# Tuning a nanobody against a Laribacter PepSY domain-containing protein

Target sequence: MSPAPYAVALLAFSSTPVLADPPATPCTQAPRSEWMSDEKLLTAVRQQGYKLKRFDMERNCAEVEGWNAQGARVELRLDPTSARVVSCKYK

Starting nanobody sequence: QVQLQESGGGLVQAGGSLRLSCAASEHRFIFLTTGWFRQAPGKEREFVAAIEWLDGDTYYADSVKGRFTISRDNAKRTQYLQMSSLKPEDTAVYYCAATRTVLDEYPAEEFEYWGQGTQVTVSS

A model of the two together, with the target as the first chain:
């Protein structure tokens, strides 16, 4: 006579992570030798119509704060190999 | 992590010239605004000059206009301060400063990164 297994209510929620800024997904897997120069990246971003306020490089992304052509505040993440906008967040 | 290093300071006669340089320890680190501050003994640190790297616009404290020129070399990620017609009152420790942000005003608090300073002494 085996006891039936019973719900283990304690396990399902011990895995909730502490809220933190999620790690950004890399914008490219390409090695740094394939990335555009920082000057070309900045130029390409401006040529897409953005006004820059702040520039940074993190997690294989170019990260830009600024304004779009309509004057809206944006945060961009770009692929540094091509200056392609990977994400755009309105503020 | 990133450190700024000044060079080019020294002793010079009044009316003479010096060129200060500032470079970062990590050349791929991007600054959008760089500048110079100075501090004489017993005085508060004061703004000298700044350059915006995206468009090359330059800004100067009134006390140095026409005598000092700030410039940059984008390939080397280096800024320069050409000081001419030096006066004894230009004697100070000169600090390089930088930030990753485009600035409209240049209070010291807006600059994220600083050098350790280089002494400029102008003898009368």
């Amino acid at each position: 006579m085996s006891p039936a297994p019973y719900a283990v209510a304690l396990l399902a929620f011990s895995s909730t992570p502490v809220l933190a800024d999620p790690p950004a997904t890399p914008c490219t897997q390409a090695p740094r030798s394939e990335w555009m120069s920082d000057e070309k990246l900045l130029t390409a971003v401006r040529q897409q119509g953005y006004k820059l306020k702040r520039f940074d490089m993190e997690r294989n992304c170019a990260e830009v704060e600024g304004w779009n052509a309509q004057g809206a505040r944006v945060e961009l993440r770009l692929d540094p190999t091509s200056a392609r906008v990977v994400s755009c967040k309105y503020k | 992590q990133v450190q700024l290093q000044e060079s080019g300071g020294g002793l010079v006669q009044a009316g003479g010239s010096l060129r200060l340089s500032c470079a970062a320890s990590e050349h791929r680190f991007i600054f959008l605004t760089t500048g110079w501050f100075r501090q004489a003994p017993g005085k508060e640190r004061e703004f000298v000059a700044a350059i915006e790297w995206l468009d090359g616009d330059t800004y100067y404290a009134d006390s140095v206009k026409g005598r000092f020129t700030i410039s940059r070399d984008n390939a080397k990620r280096t800024q320069y301060l050409q000081m001419s017609s030096l006066k004894p009152e230009d004697t100070a420790v000169y600090y390089c400063a930088a930030t990753r942000t485009v600035l409209d005003e240049y209070p010291a608090e807006e600059f994220e990164y600083w050098g350790q300073g280089t002494q400029v002494t102008v003898s009368s």

The target is a PepSY domain-containing protein from Laribacter, possibly a single domain of it, and the binder is a 124-residue nanobody, numbered sequentially rather than by an antibody scheme. The site includes a target helix bearing Asp38, Glu39, Leu42 and Arg46, and a strand running through Lys53, Arg54, Phe55, Asp56 and Met57. The binder's CDR3 lies along the strand, while CDR1 touches both strand and helix.

Every structure and outcome here is a computed view of the interface, not a laboratory measurement. Each variant is made from the best design so far, the working design, and compared with it.

## CDR1 and the charged contacts of CDR3

I30V shortens binder Ile30, which rests against target Asp38, Leu42 and Phe55. The predicted verdict is neutral, and the working design stays as it is. Valine keeps Asp38 and Phe55 but loses Leu42, while binder Asp55 gains a salt bridge to target Arg46. The missing methyl group may matter little, or the changes may offset each other.

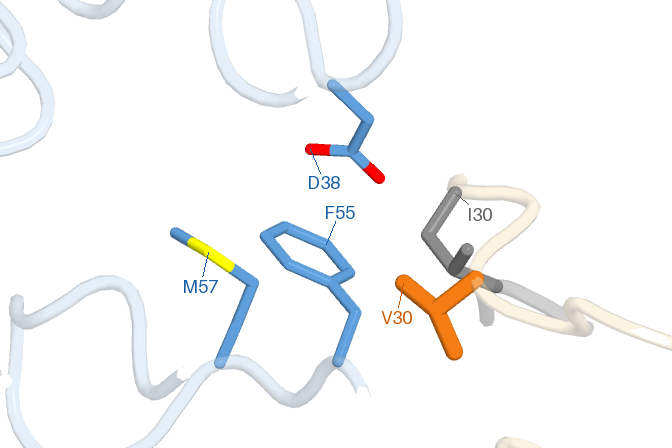
I30V beside target Asp38, Phe55 and Met57, with the old binder laid onto the new pose, the old side chain gray, the new one orange and target residues blue. Here and below, any dashes link polar atoms that lie close in one sampled model; only those that persist from model to model count as bonds in the text.

E112K reverses the charge of binder Glu112, which forms a salt bridge with target Arg54. The predicted effect on binding is negative, so Glu112 stays. Lysine finds no lasting partner, and binder Leu32 loses its contact with target Phe55. Replacing an attraction to Arg54 with a like charge probably loosens this part of the interface.

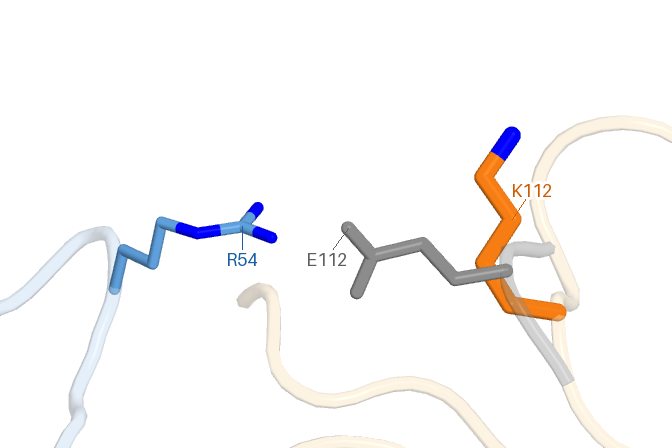
E112K, shown with target Arg54.

E112Y puts an uncharged aromatic ring in place of the same salt-bridging glutamate. Given this mutation, the binder is expected to bind far worse, and the variant is set aside. It cannot be placed reliably on the target. Losing the salt bridge may contribute, but no contacts are available to explain why tyrosine fares worse than lysine.

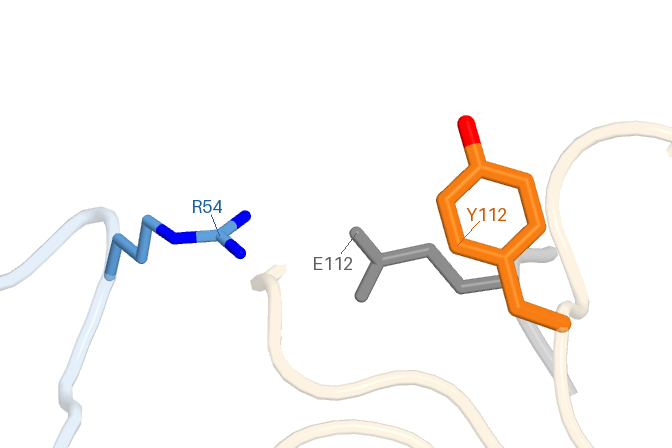
E112Y, shown with target Arg54.

R100E reverses another CDR3 charge. Binder Arg100 lies against target Arg54 and Asp56, close to the like charge of the first and salt-bridged to the second, and its backbone hydrogen bonds to that of target Phe55. Carrying R100E, the binder forms a weaker predicted interaction than the working design, which is kept. Glutamate preserves the backbone bond and pairs with Arg54, but now sits near the negative Asp56. With opposite charges side by side on the target, the reversal seems to trade one repulsion for another.

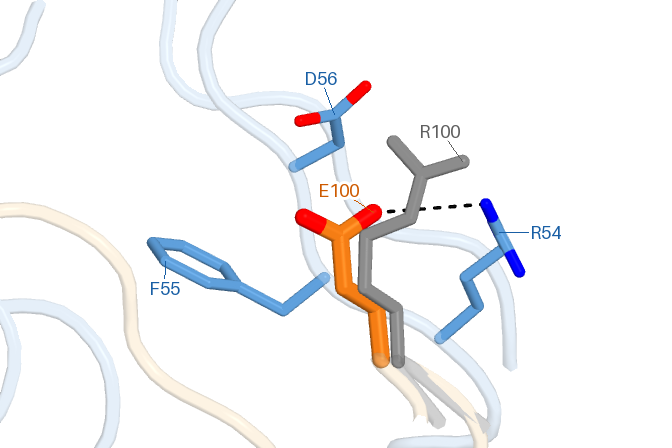
R100E beside target Arg54, Phe55 and Asp56.

## CDR2 at the edge of the helix

L54R adds a positive charge at binder Leu54, which only grazes target Leu42, Arg46 and Leu52. When it is modeled, the complex is greatly destabilized, and the mutation is dropped. The arginine merely brushes Leu52, although binder Trp53 gains contact with target Leu42. A long cation probably suits neither the target's leucines nor its nearby Arg46.

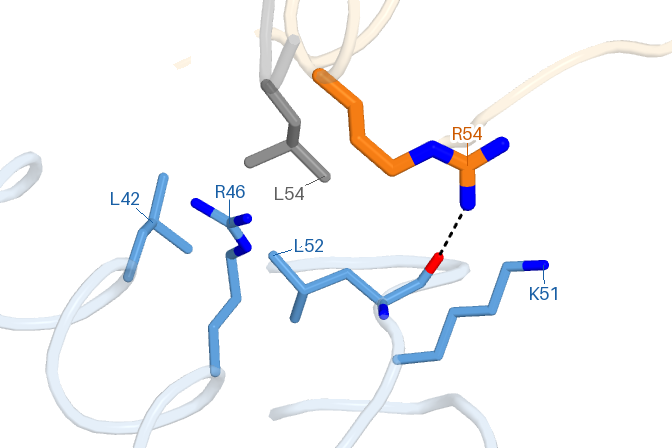
Binder mutation L54R among target Leu42, Arg46, Lys51 and Leu52.

L54T replaces the same lightly engaged leucine with a small polar residue. The computed verdict is a loss, so Leu54 remains. This comes despite new hydrogen bonds, one involving backbone between Thr54 and target Arg46, and one from binder Arg28 to the backbone of target Met36. Both replacements suggest that leucine's hydrophobic shape contributes more than its sparse contacts imply.

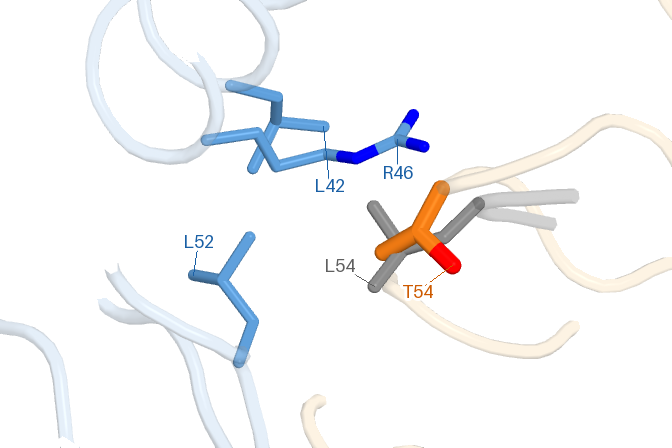
L54T near target Leu42, Arg46 and Leu52.

## CDR3 along the strand

R100N removes the charge of binder Arg100, giving up both its salt bridge to target Asp56 and its like-charge encounter with target Arg54. The predicted effect on binding is positive, and R100N enters the working design. Asparagine lies against Arg54, hydrogen bonds to Asp56 and keeps the backbone bond to target Phe55. Elsewhere, binder Ile30 leaves Phe55 and gains a backbone hydrogen bond with target Asp38, while binder Asp55 pairs with target Arg46. A neutral amide can plausibly engage both charged neighbors without repelling either, which neither arginine nor glutamate can do.

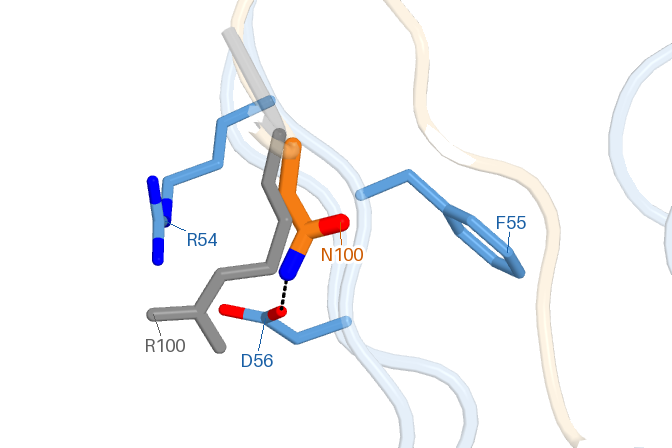
R100N beside target Arg54, Phe55 and Asp56.

V102W and E112D come together. Binder Val102 holds target Lys53 through packing and backbone hydrogen bonds, while binder Glu112 pairs with target Arg54. Given both mutations, the binder is expected to bind worse, and neither is kept. Tryptophan and aspartate make the same kinds of contact as their predecessors, so the contacts do not explain the loss, and neither mutation can be blamed alone.

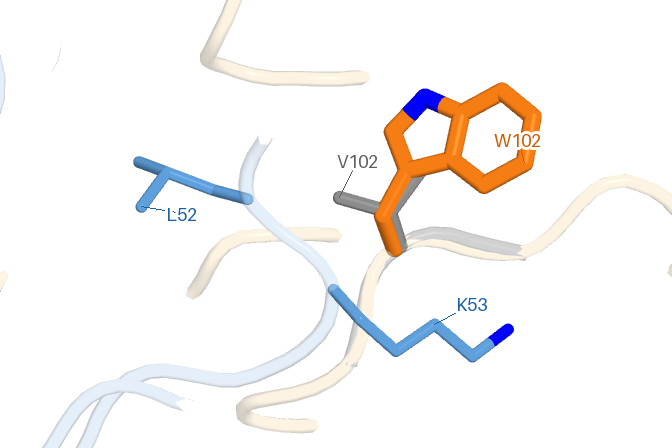
V102W beside target Leu52 and Lys53.

## CDR1 between helix and strand

I30V returns, now alongside Asn100. Here binder Ile30 touches target Asp38 and Leu42 and has a backbone hydrogen bond with Asp38. Carrying valine, the binder forms a predicted interaction that about matches that of the working design, so Ile30 stays. Both Asp38 contacts survive and Leu42 is again lost, suggesting that reaching Leu42 from this position adds little.

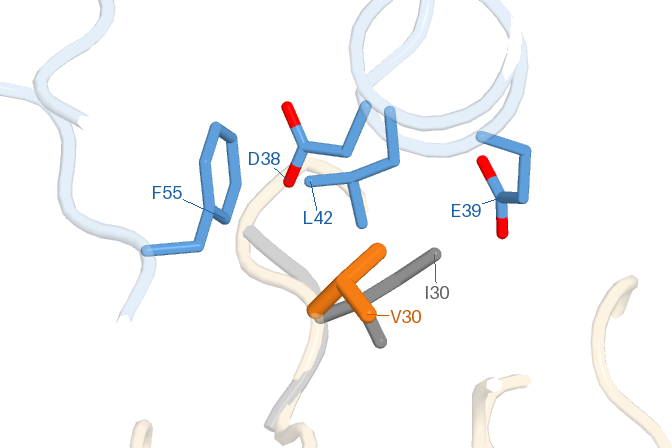
I30V with target Asp38, Glu39, Leu42 and Phe55.

L32E and E112T change two binder residues that meet target Arg54. Leu32 nestles against it and target Phe55, while Glu112 supplies the salt bridge. When the pair is modeled, the complex is severely destabilized, and both mutations are discarded. No dependable binding pose emerges. A charge in a packed position could be costly, as could the lost salt bridge, but this variant cannot separate the two.

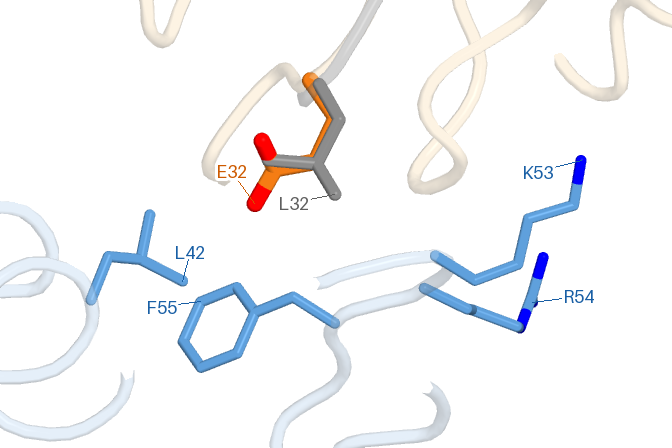
L32E near target Leu42, Lys53, Arg54 and Phe55, with the variant laid onto the earlier design's pose.

L32K changes only binder Leu32, placing a positive charge where it meets target Arg54 and Phe55. The predicted verdict is a large loss, and leucine stays. Again the binder's placement is uncertain. Lysine would probably have to shed water beside Phe55 while approaching the like charge of Arg54.

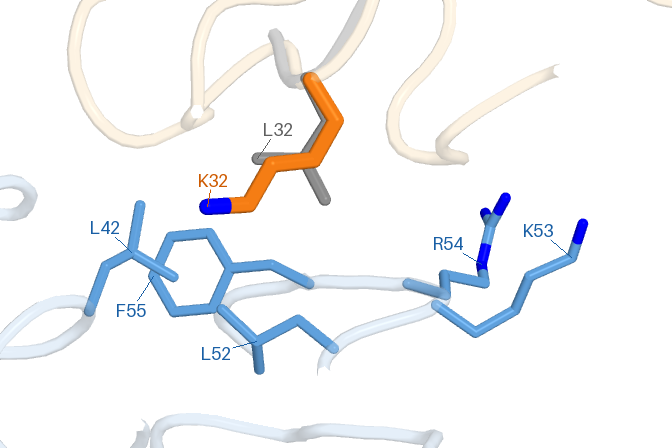
L32K near target Leu42, Leu52, Lys53, Arg54 and Phe55, with the variant overlaid on the earlier design's pose.

L32V keeps that neighbor of target Arg54 and Phe55 hydrophobic but shortens it. The computed effect on binding is strongly negative, leaving the working design unchanged. Valine hardly reaches Phe55, and the salt bridge from binder Asp55 to target Arg46 disappears. Hydrophobicity alone appears insufficient, and the position seems to need leucine's reach and shape too.

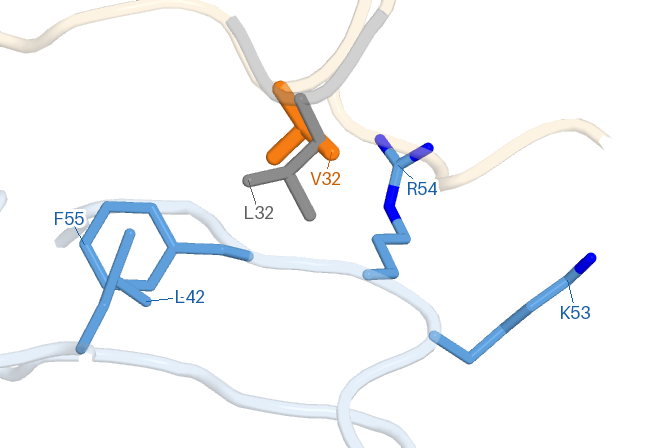
L32V with target Leu42, Lys53, Arg54 and Phe55.

## Side chains facing the strand and helix

T101W enlarges binder Thr101 in CDR3, which touches target Lys53 and hydrogen bonds to target Arg54. Given this mutation, the binder is expected to bind better, and the variant becomes the working design. Tryptophan lies against both Lys53 and Arg54, while binder Asn100 loses its packing with Arg54 and binder Glu112 loses its salt bridge. A broad aromatic face suits long, positively charged side chains, which may outweigh those losses. The Glu112 salt bridge thus looks dispensable in this setting.

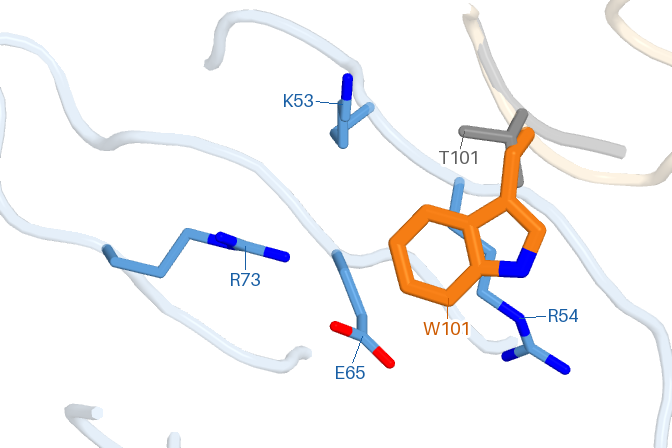
T101W with target Lys53, Arg54, Glu65 and Arg73.

F29T and W53Y shrink two binder aromatics. Phe29 in CDR1 contacts target Phe55 and Met57, and Trp53 in CDR2 contacts target Glu39 and Leu42. Carrying both, the binder forms a stronger predicted interaction than the working design, and both are adopted. Thr29 keeps the earlier partners and adds target Asp56, Tyr53 retains only Leu42, and binder Leu32 now reaches Leu42 as well. Smaller side chains may let the loops settle closer, although the credit belongs to the pair.

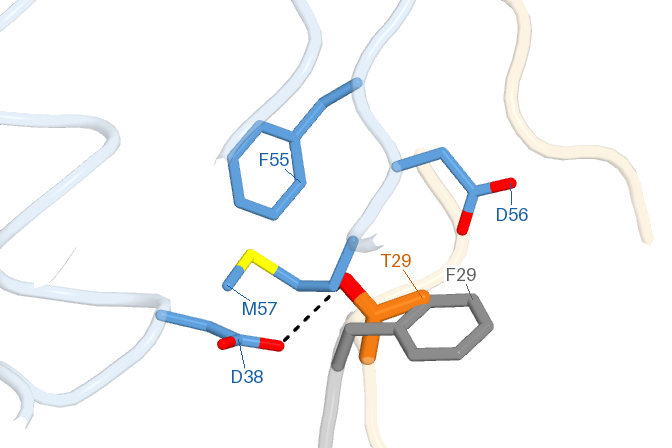
F29T with target Asp38, Phe55, Asp56 and Met57.

Y53H puts a smaller, more polar ring where binder Tyr53 leans on target Leu42. When it is modeled, the complex is destabilized, so Tyr53 stays. Histidine hydrogen bonds to target Glu39 instead of covering Leu42, and binder framework residue Arg77 loses a salt bridge with Glu39. The new bond probably fails to repay the two interactions lost.

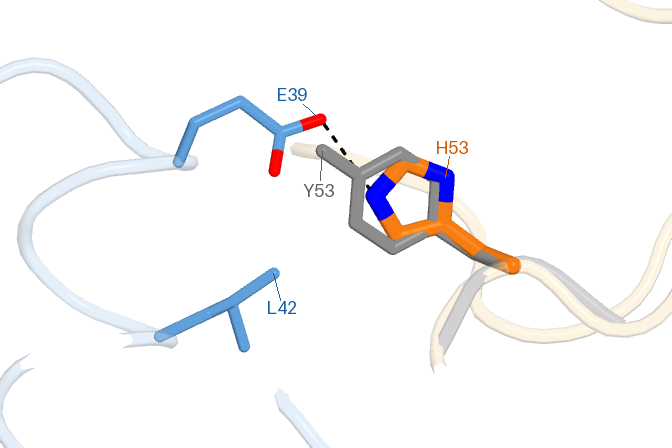
Y53H beside target Glu39 and Leu42.

W101Y swaps binder Trp101, which lies against target Lys53 and Arg54, for a smaller aromatic. The predicted verdict is neutral, and Trp101 is retained. Tyrosine touches the same two residues, suggesting that an aromatic face matters more here than the particular ring.

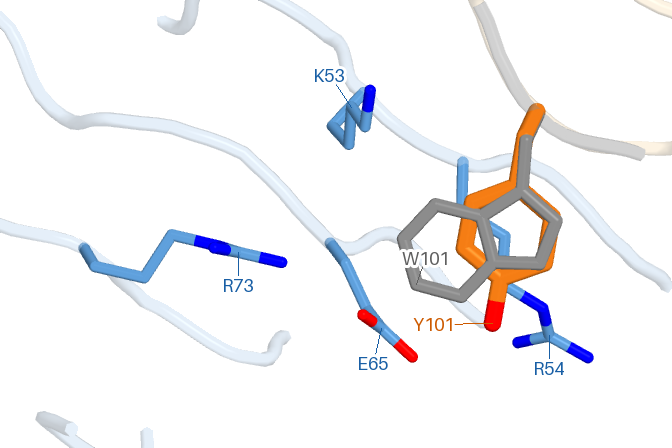
W101Y with target Lys53, Arg54, Glu65 and Arg73.

## The interface as a whole

The best design carries F29T, W53Y, R100N and T101W. It is predicted to bind far better than the starting nanobody, and its interface is modeled with confidence.

Final sequence: QVQLQESGGGLVQAGGSLRLSCAASEHRTIFLTTGWFRQAPGKEREFVAAIEYLDGDTYYADSVKGRFTISRDNAKRTQYLQMSSLKPEDTAVYYCAATNWVLDEYPAEEFEYWGQGTQVTVSS

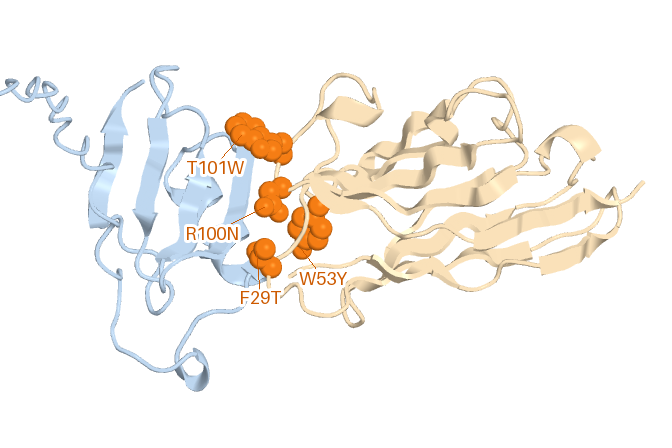
The whole final complex, with the target pale blue, the binder pale orange and the side chains that differ from the start as orange spheres.

Along the target strand, the predictions favor a CDR3 that pairs backbone to backbone, binder position 100 with target Phe55 and binder Val102 with target Lys53. They prefer neutral, polar asparagine at 100 to either charge, and an aromatic at 101 to cover target Lys53 and Arg54.

Between strand and helix, they favor leucine at binder position 32, against target Leu42, Arg54 and Phe55, while position 30 accepts isoleucine or valine. Binder Thr29 and Tyr53 are favored as a pair. On the helix, binder Tyr53 and Leu54 cover target Leu42, and binder Arg77 pairs with target Asp38 and Glu39.

The predictions argue against charging or shortening binder Leu32, putting arginine or threonine at 54, using histidine at 53, or combining V102W with E112D. Glutamate remains the safest choice at 112, although its replacements were all tried before Trp101 arrived and its salt bridge disappeared. Although this surface is rich in charges, the predictions generally favor well-fitted packing and freedom from repulsion over an extra polar bond.